# Reading a nanobody interface on Pseudomonas shikimate kinase, one mutation at a time

The residue to look at first is a phenylalanine on a helix of the target, because several separate parts of the nanobody rest against it. The target is shikimate kinase from Pseudomonas, an enzyme of the pathway that makes aromatic amino acids. Everything said here about structure or binding is computed, and nothing has been measured.

Target sequence: MRSSRIGIDGKDGAGKSTLARELSKALGLPCISLDSFLKKNLDEYVEQIDYPKLKTTLVNLNSYVVEGVCLHQVLQRIQLTTTANIYIRRVQHGIWSDENTLNIADPVEVILARERELANWFSTCPVTNLGLVEEVIRYHAEFRPHEHADVTFSVPVH

Starting nanobody: QVQLVESGGGLVQAGGSLRLSCAASGRTFDIDIMGWFRQAPGKEREFVAAINVSGGRTYYADSVKGRFTISRDNAKNTVYLQMNSLKPEDTAVYYCAARLDEDRRGFSYSFDYWGQGTQVTVSS

Co-folded model of the target and the binder:
Amino acid sequence: MRSSRIGIDGKDGAGKSTLARELSKALGLPCISLDSFLKKNLDEYVEQIDYPKLKTTLVNLNSYVVEGVCLHQVLQRIQLTTTANIYIRRVQHGIWSDENTLNIADPVEVILARERELANWFSTCPVTNLGLVEEVIRYHAEFRPHEHADVTFSVPVH
Amino acid sequence: QVQLVESGGGLVQAGGSLRLSCAASGRTFDIDIMGWFRQAPGKEREFVAAINVSGGRTYYADSVKGRFTISRDNAKNTVYLQMNSLKPEDTAVYYCAARLDEDRRGFSYSFDYWGQGTQVTVSS
Repeated sequence: MRSSRIGIDGKDGAGKSTLARELSKALGLPCISLDSFLKKNLDEYVEQIDYPKLKTTLVNLNSYVVEGVCLHQVLQRIQLTTTANIYIRRVQHGIWSDENTLNIADPVEVILARERELANWFSTCPVTNLGLVEEVIRYHAEFRPHEHADVTFSVPVH
Repeated sequence: QVQLVESGGGLVQAGGSLRLSCAASGRTFDIDIMGWFRQAPGKEREFVAAINVSGGRTYYADSVKGRFTISRDNAKNTVYLQMNSLKPEDTAVYYCAARLDEDRRGFSYSFDYWGQGTQVTVSS
């Protein structure tokens, strides 16, 4: 029996959940969202994941569509891999909305410094913690999911 | 949705000036920040300047500070980029961009809407 473990990766708000549900329906596979495994009392996304519950669920299903933020970082912690990877991104006029922050050519700390600077410039309060923004940027620098995906799915901006 | 249309590009001699305009149309109520990016041949797209809707606060890349001024006409949903003391290295396609106020936890340099661009060429 063949195992199909399809991963859908991308920034929060890129359309991962919608694509995952459509693919799940088309392939007859269970659809798993990492968001369903978040604990309520933690500050960081990756640290909020209930890893024992996630691992048990994925191992028992064996075949699935799984989507989430920082997908491969999360799966690495439970020693699971995907058999196919999709990266989803928002594009208008050939321009990826997040290219300047997620297609990282500079050292990651330079990118983060620029993000903090602009956030503070336009904010009414000091911004010292980028939160999920920082996690996603560091994830792209290390795992480069947008470069290693089998398929890049570009969604038009509404 | 939002559409952005740039105008005002052209050919100018070094030391000269040019004024770019970007008109926003459609669902413009939710625009939080408008800005300009540029891309020279063979180079990555880079940030130039941005202005917020509510406060008129402006932010500039170091390479253009003191030479470029971004401004906004709130009544017309139009931003302007006044470019003075132009240098050959300012030659690029200039893109207008807009960010909506729907998710303020998004990336600061991630803009939701983009224009098609307008060419600026600065001759020696």

Numbering runs sequentially along each chain, so it won't match the usual antibody schemes. That phenylalanine is target Phe122. In the starting design, binder Ile33 (CDR1) and Ala50, Asn52 and Arg57 (CDR2) all pack on it, and Tyr59 reaches it too. CDR3 covers the neighbouring helices and the loop around target Ser97. Each variant below is compared with the running best, which changes only when I say so.

## CDR2 over Phe122, and a first look at CDR3

With N52Q/S108G, the predicted affinity of the binder for the target falls, by a lot, and the starting design stays the running best. Asn52 packs on target Phe122. Ser108, in CDR3, bonds to Glu115 through both backbone and side chain, reaches the Ala119 backbone and packs on Leu118. The variant has no reliable modelled pose, so its new contacts can't be read. Glycine may make the loop too flexible, but the two mutations aren't separated.

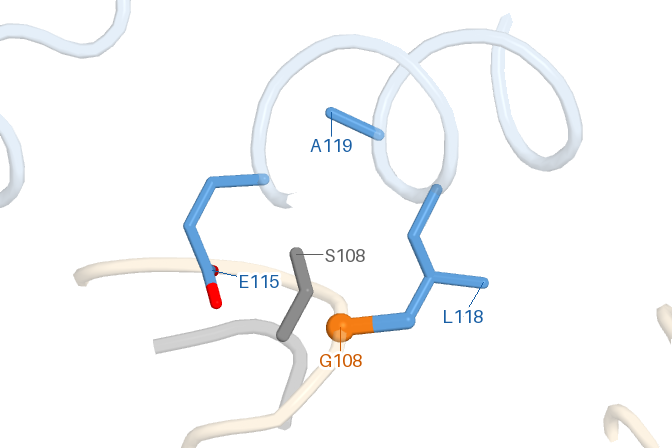
S108G in close-up, with the old side chain gray, the new one orange, and target residues Glu115, Leu118 and Ala119 blue. Throughout, dashed lines are the polar contacts of just the one model drawn; the text follows the consensus of the predictions, so the two can differ.

Predicted affinity annotation (N52I/T58L): large decline from the running best, so neither mutation is kept. Asn52 is again the residue on Phe122, while Thr58 hydrogen-bonds to target Trp121 through its backbone. That bond doesn't depend directly on the side chain, and isoleucine is greasy enough to sit on a phenylalanine. The contacts don't explain the drop, and the model gives no dependable pose to consult.

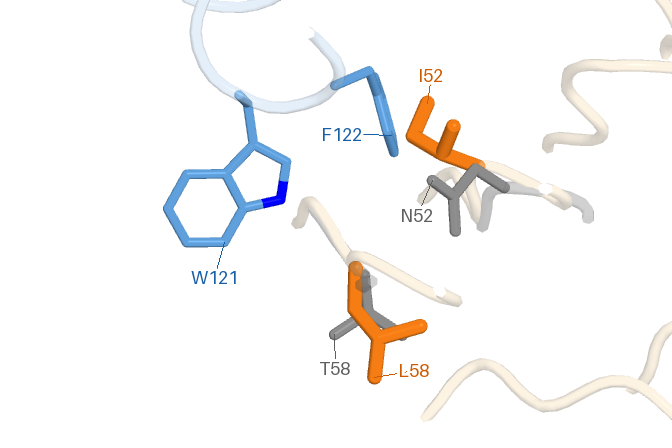
N52I and T58L laid onto the earlier design's pose, with target residues Trp121 and Phe122.

I51Y/R57K likely makes the binder, relative to the running best, a tighter binder by prediction, and both mutations carry forward. Ile51 only grazes Phe122, and Tyr51 has no lasting contact with the target. Lys57 does what Arg57 did: its side chain bonds to the Trp121 backbone and packs on Phe122. Elsewhere, the Ser110 side chain gains a bond to the Ser97 backbone. With so little changed at the mutated positions, the source of the gain stays open.

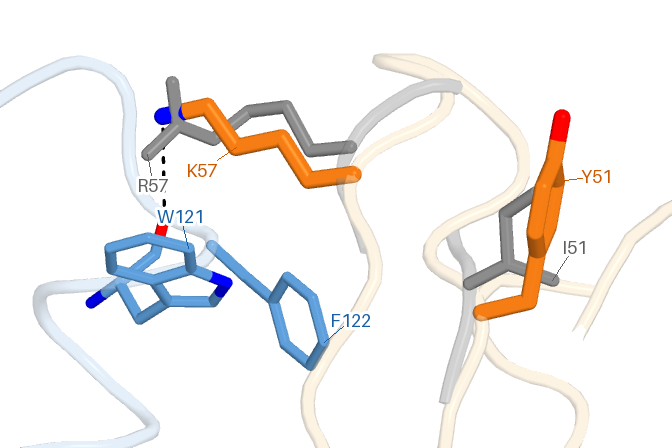
I51Y and R57K in close-up, with target residues Trp121 and Phe122.

## The CDR3 tip, from Ser97 to Lys11

Predicted annotation for F111L: strongly affinity-reducing, so Phe111 stays. Its listed contacts are backbone hydrogen bonds to target Ser97, which leucine could in principle make as well. The variant's pose is unreliable, but this is a single mutation, so the drop belongs to it. Perhaps the aromatic ring helps hold the loop in shape.

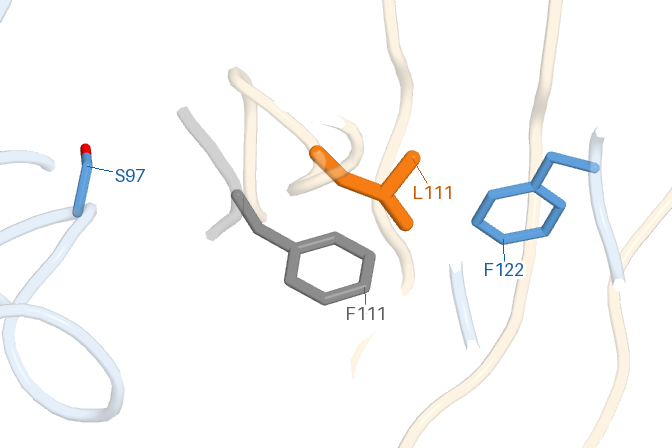
F111L in close-up, with target residues Ser97 and Phe122.

Swap in F107Y and the binder ends up a stronger binder, by prediction, and Tyr107 joins the running best. Phe107 packs in a mostly greasy pocket that includes target Val133 and Val136, with Lys11 at its edge. Tyr107 keeps those three contacts, gives up Leu102 and Ile137, and gains a hydrogen bond to Asp12 plus a backbone bond to Glu115. Ser110 shifts its bonding from the Ser97 backbone to Thr101. The likely reason is that tyrosine keeps the ring and adds a polar group that Asp12 can use.

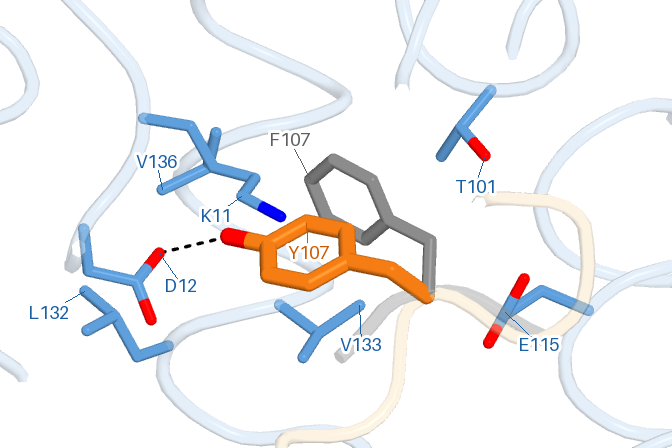
F107Y in close-up, with target residues Lys11, Asp12, Thr101, Glu115, Leu132, Val133 and Val136.

With Y107R/D112G, the predicted affinity of the binder for the target falls steeply, and the running best stands. Tyr107 has the contacts just described. Asp112 forms a salt bridge with target Arg90, hydrogen-bonds to Ser97 and packs on Val157. No trustworthy pose comes out for the variant. Glycine can't pair with Arg90, which probably hurts, though Arg107 may share the blame.

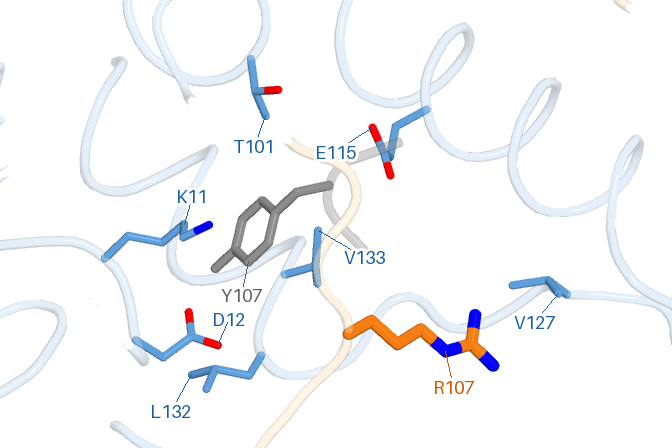
Y107R laid onto the earlier design's pose, with target residues Lys11, Asp12, Thr101, Glu115, Val127, Leu132 and Val133.

Predicted affinity annotation (T58W/S110W): large decline from the running best, and neither is kept. Thr58 contributes its backbone bond to Trp121. Ser110 is small and well used, with bonds to Asp98 and Thr101 and packing on Asp98. The modelled pose is again unreliable. Tryptophan is probably too big for the space serine fills, but the pair leaves position 58 equally suspect.

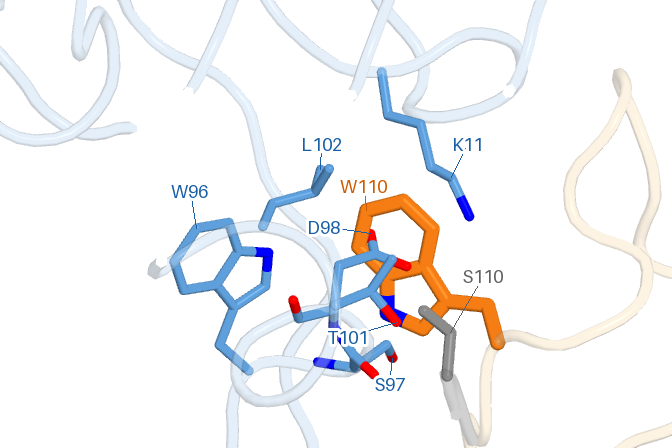
S110W laid onto the earlier design's pose, with target residues Lys11, Trp96, Ser97, Asp98, Thr101 and Leu102.

## Back to CDR2, and the helix from Glu115 to Phe122

A50E/N52S likely makes the binder, relative to the running best, a much looser binder by prediction, so Ala50 and Asn52 stay. Here the pose is readable: Glu50 and Ser52 both still pack on Phe122, as the old residues did. The one listed loss is the Tyr107 backbone bond to Glu115. A plausible cost is placing a charged glutamate against an aromatic ring, though Ser52 can't be cleared.

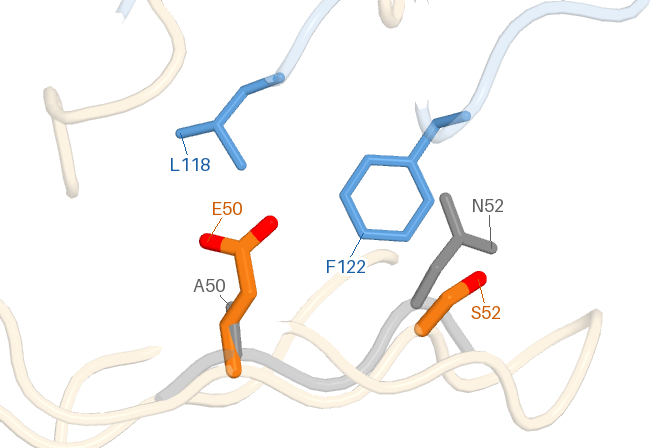
A50E and N52S in close-up, with target residues Leu118 and Phe122.

Predicted annotation for S108T/Y109W: affinity-reducing, and the running best is unchanged. Thr108 keeps the bonds to Glu115 and the packing on Leu118, and Trp109 keeps Tyr109's packing on Arg114 and Leu118. The losses are nearby: Arg45's backbone bond to Asn100, Tyr107's packing on Thr101 and Ser110's backbone bond to Thr101. Both new side chains are larger, so the loop may be pushed slightly out of place.

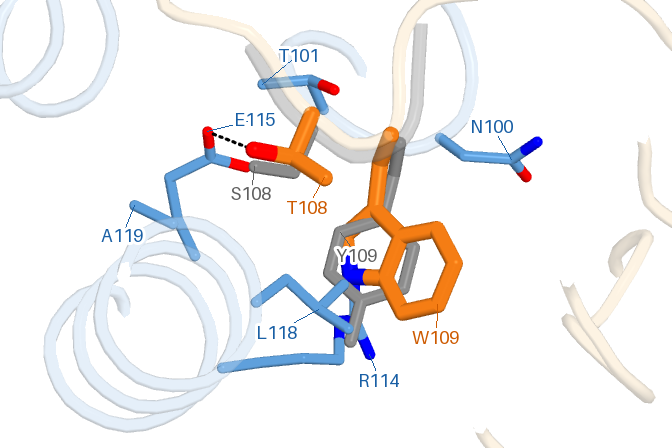
S108T and Y109W in close-up, with target residues Asn100, Thr101, Arg114, Glu115, Leu118 and Ala119.

Swap in Y59K and the binder ends up a weaker binder, by prediction, so Tyr59 stays. Tyr59 hydrogen-bonds to target Glu117 and packs on Glu117, Leu118 and Trp121. Lys59 turns the hydrogen bond into a salt bridge and still touches Leu118 and Trp121. The new charge pair apparently doesn't make up for the lost aromatic ring.

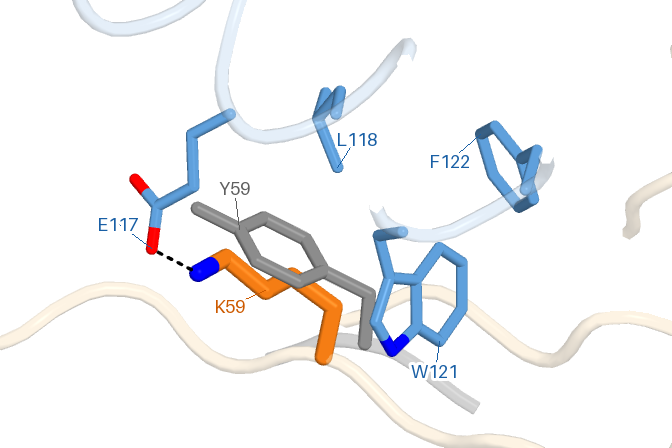
Y59K in close-up, with target residues Glu117, Leu118, Trp121 and Phe122.

## Paired changes across the loops

With M34V/K57R, the predicted affinity of the binder for the target falls, again by a lot, and neither is kept. Met34, in CDR1, has no lasting contact with the target. K57R restores the starting residue, which made the same contacts as Lys57. The contacts don't explain so large a drop, the pose is unreliable, and the pair can't be untangled.

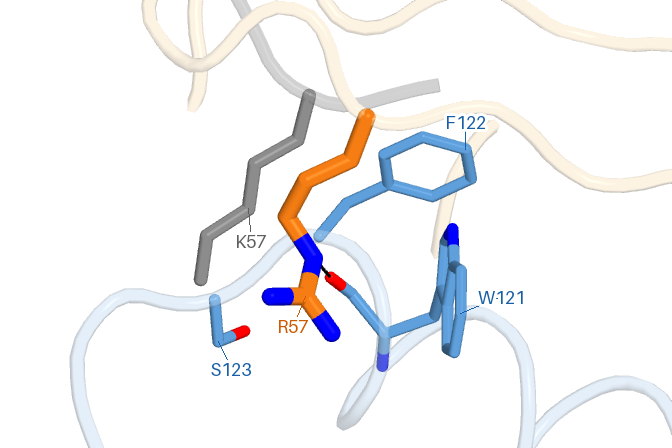
K57R in close-up, with target residues Trp121, Phe122 and Ser123.

Predicted affinity annotation (S110V/D112T): large decline from the running best, so Ser110 and Asp112 stay. Ser110 bonds to Asp98 and Thr101, and Asp112 pairs with Arg90. The variant's own contacts can't be trusted. Valine's side chain can't hydrogen-bond and threonine carries no charge, so lost polar contacts are the likely cause, in unknown shares.

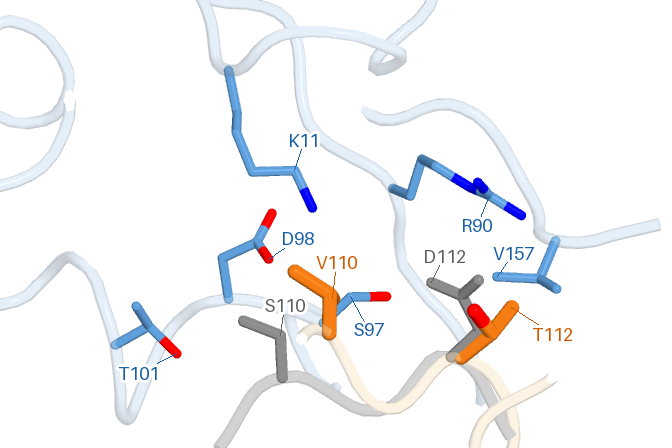
S110V and D112T laid onto the earlier design's pose, with target residues Lys11, Arg90, Ser97, Asp98, Thr101 and Val157.

Y59I/Y109R likely makes the binder, relative to the running best, a far looser binder by prediction, and both tyrosines stay. Tyr59 covers Glu117, Leu118 and Trp121, while Tyr109 packs on Arg114 and Leu118. No dependable pose is available. Two aromatic rings vanish at once, which probably matters, but the shares are unknown.

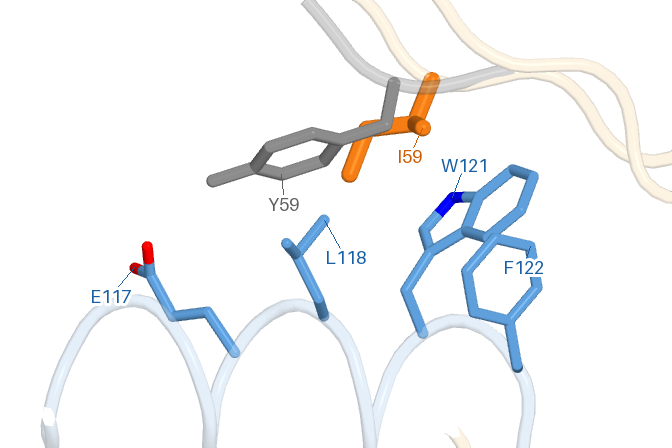
Y59I in close-up, with target residues Glu117, Leu118, Trp121 and Phe122.

## CDR3 at Glu115 and Arg90

Predicted annotation for D101E/S108A: affinity-enhancing, and both mutations carry forward. Neither Asp101 nor Glu101 has a lasting target contact. Ala108 loses the side-chain bond to Glu115 but keeps the backbone bond and the packing on Leu118. Tyr109 now packs on Glu115 as well, binder Glu44 no longer crowds the like-charged Glu99, and Tyr107 drops its packing on Thr101 and its backbone bond to Glu115. The serine's hydroxyl seems dispensable here, though the gain can't be assigned to either mutation.

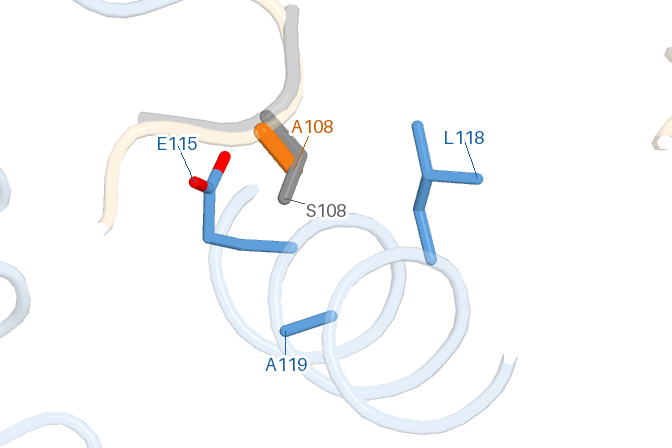
S108A in close-up, with target residues Glu115, Leu118 and Ala119.

Swap in R105T/D112S and the binder ends up a weaker binder, by prediction, so the running best holds. Arg105 sits near target Arg90, a like-charge clash that Thr105 removes, with only marginal contact to Lys11 and Val133 in return. Ser112 keeps the packing on Val157 but loses the Arg90 salt bridge and the Ser97 bond. Ser110 also loses its side-chain bond to Thr101. Losing the salt bridge probably outweighs relieving the clash.

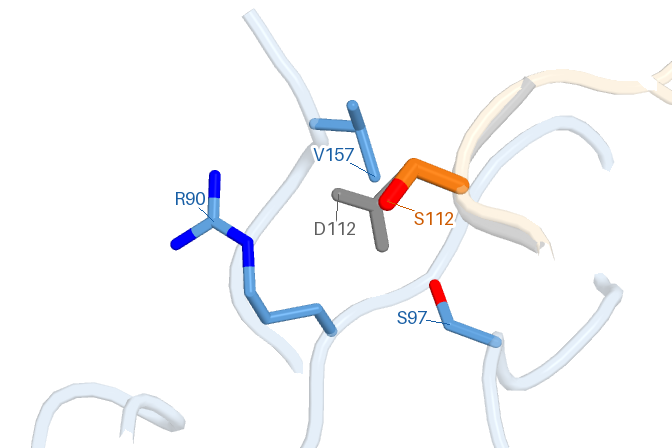
D112S in close-up, with target residues Arg90, Ser97 and Val157.

## What this target wants from a binder

The overall best is the starting design plus I51Y/R57K/D101E/F107Y/S108A, predicted to bind far better than the start.

Final nanobody: QVQLVESGGGLVQAGGSLRLSCAASGRTFDIDIMGWFRQAPGKEREFVAAYNVSGGKTYYADSVKGRFTISRDNAKNTVYLQMNSLKPEDTAVYYCAARLEEDRRGYAYSFDYWGQGTQVTVSS

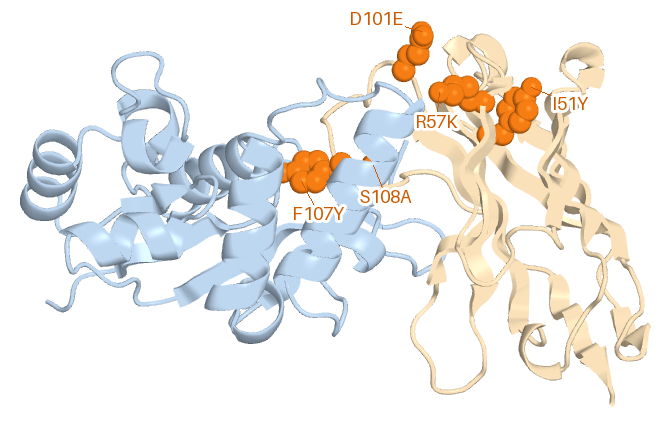
The whole final complex, with the target pale blue, the binder pale orange, and the side chains that differ from the start shown as orange spheres.

Around Phe122, the predictions favor small, uncharged residues at 50 and 52. Every change tried at 52 loses, though always with a partner. Position 57 wants a long, positively charged side chain that can reach the Trp121 backbone, and position 59 wants tyrosine, since even a lysine that pairs with Glu117 does worse.

In CDR3, position 107 is the clearest lesson: an aromatic ring for the valines, plus a hydroxyl for Asp12. Keep phenylalanine at 111. At 108, alanine is enough, while glycine and threonine appear only in losing pairs. Tyrosine is the safe choice at 109, and a small, hydrogen-bonding serine at 110. Position 112 wants aspartate facing Arg90: glycine, threonine and serine all lose, each alongside another mutation.

What to avoid, as far as these predictions go, is bulk at 110, a negative charge at 50, and anything uncharged at 112. The framework contacts, such as Arg45 with Glu99, were never varied, so their worth remains untested.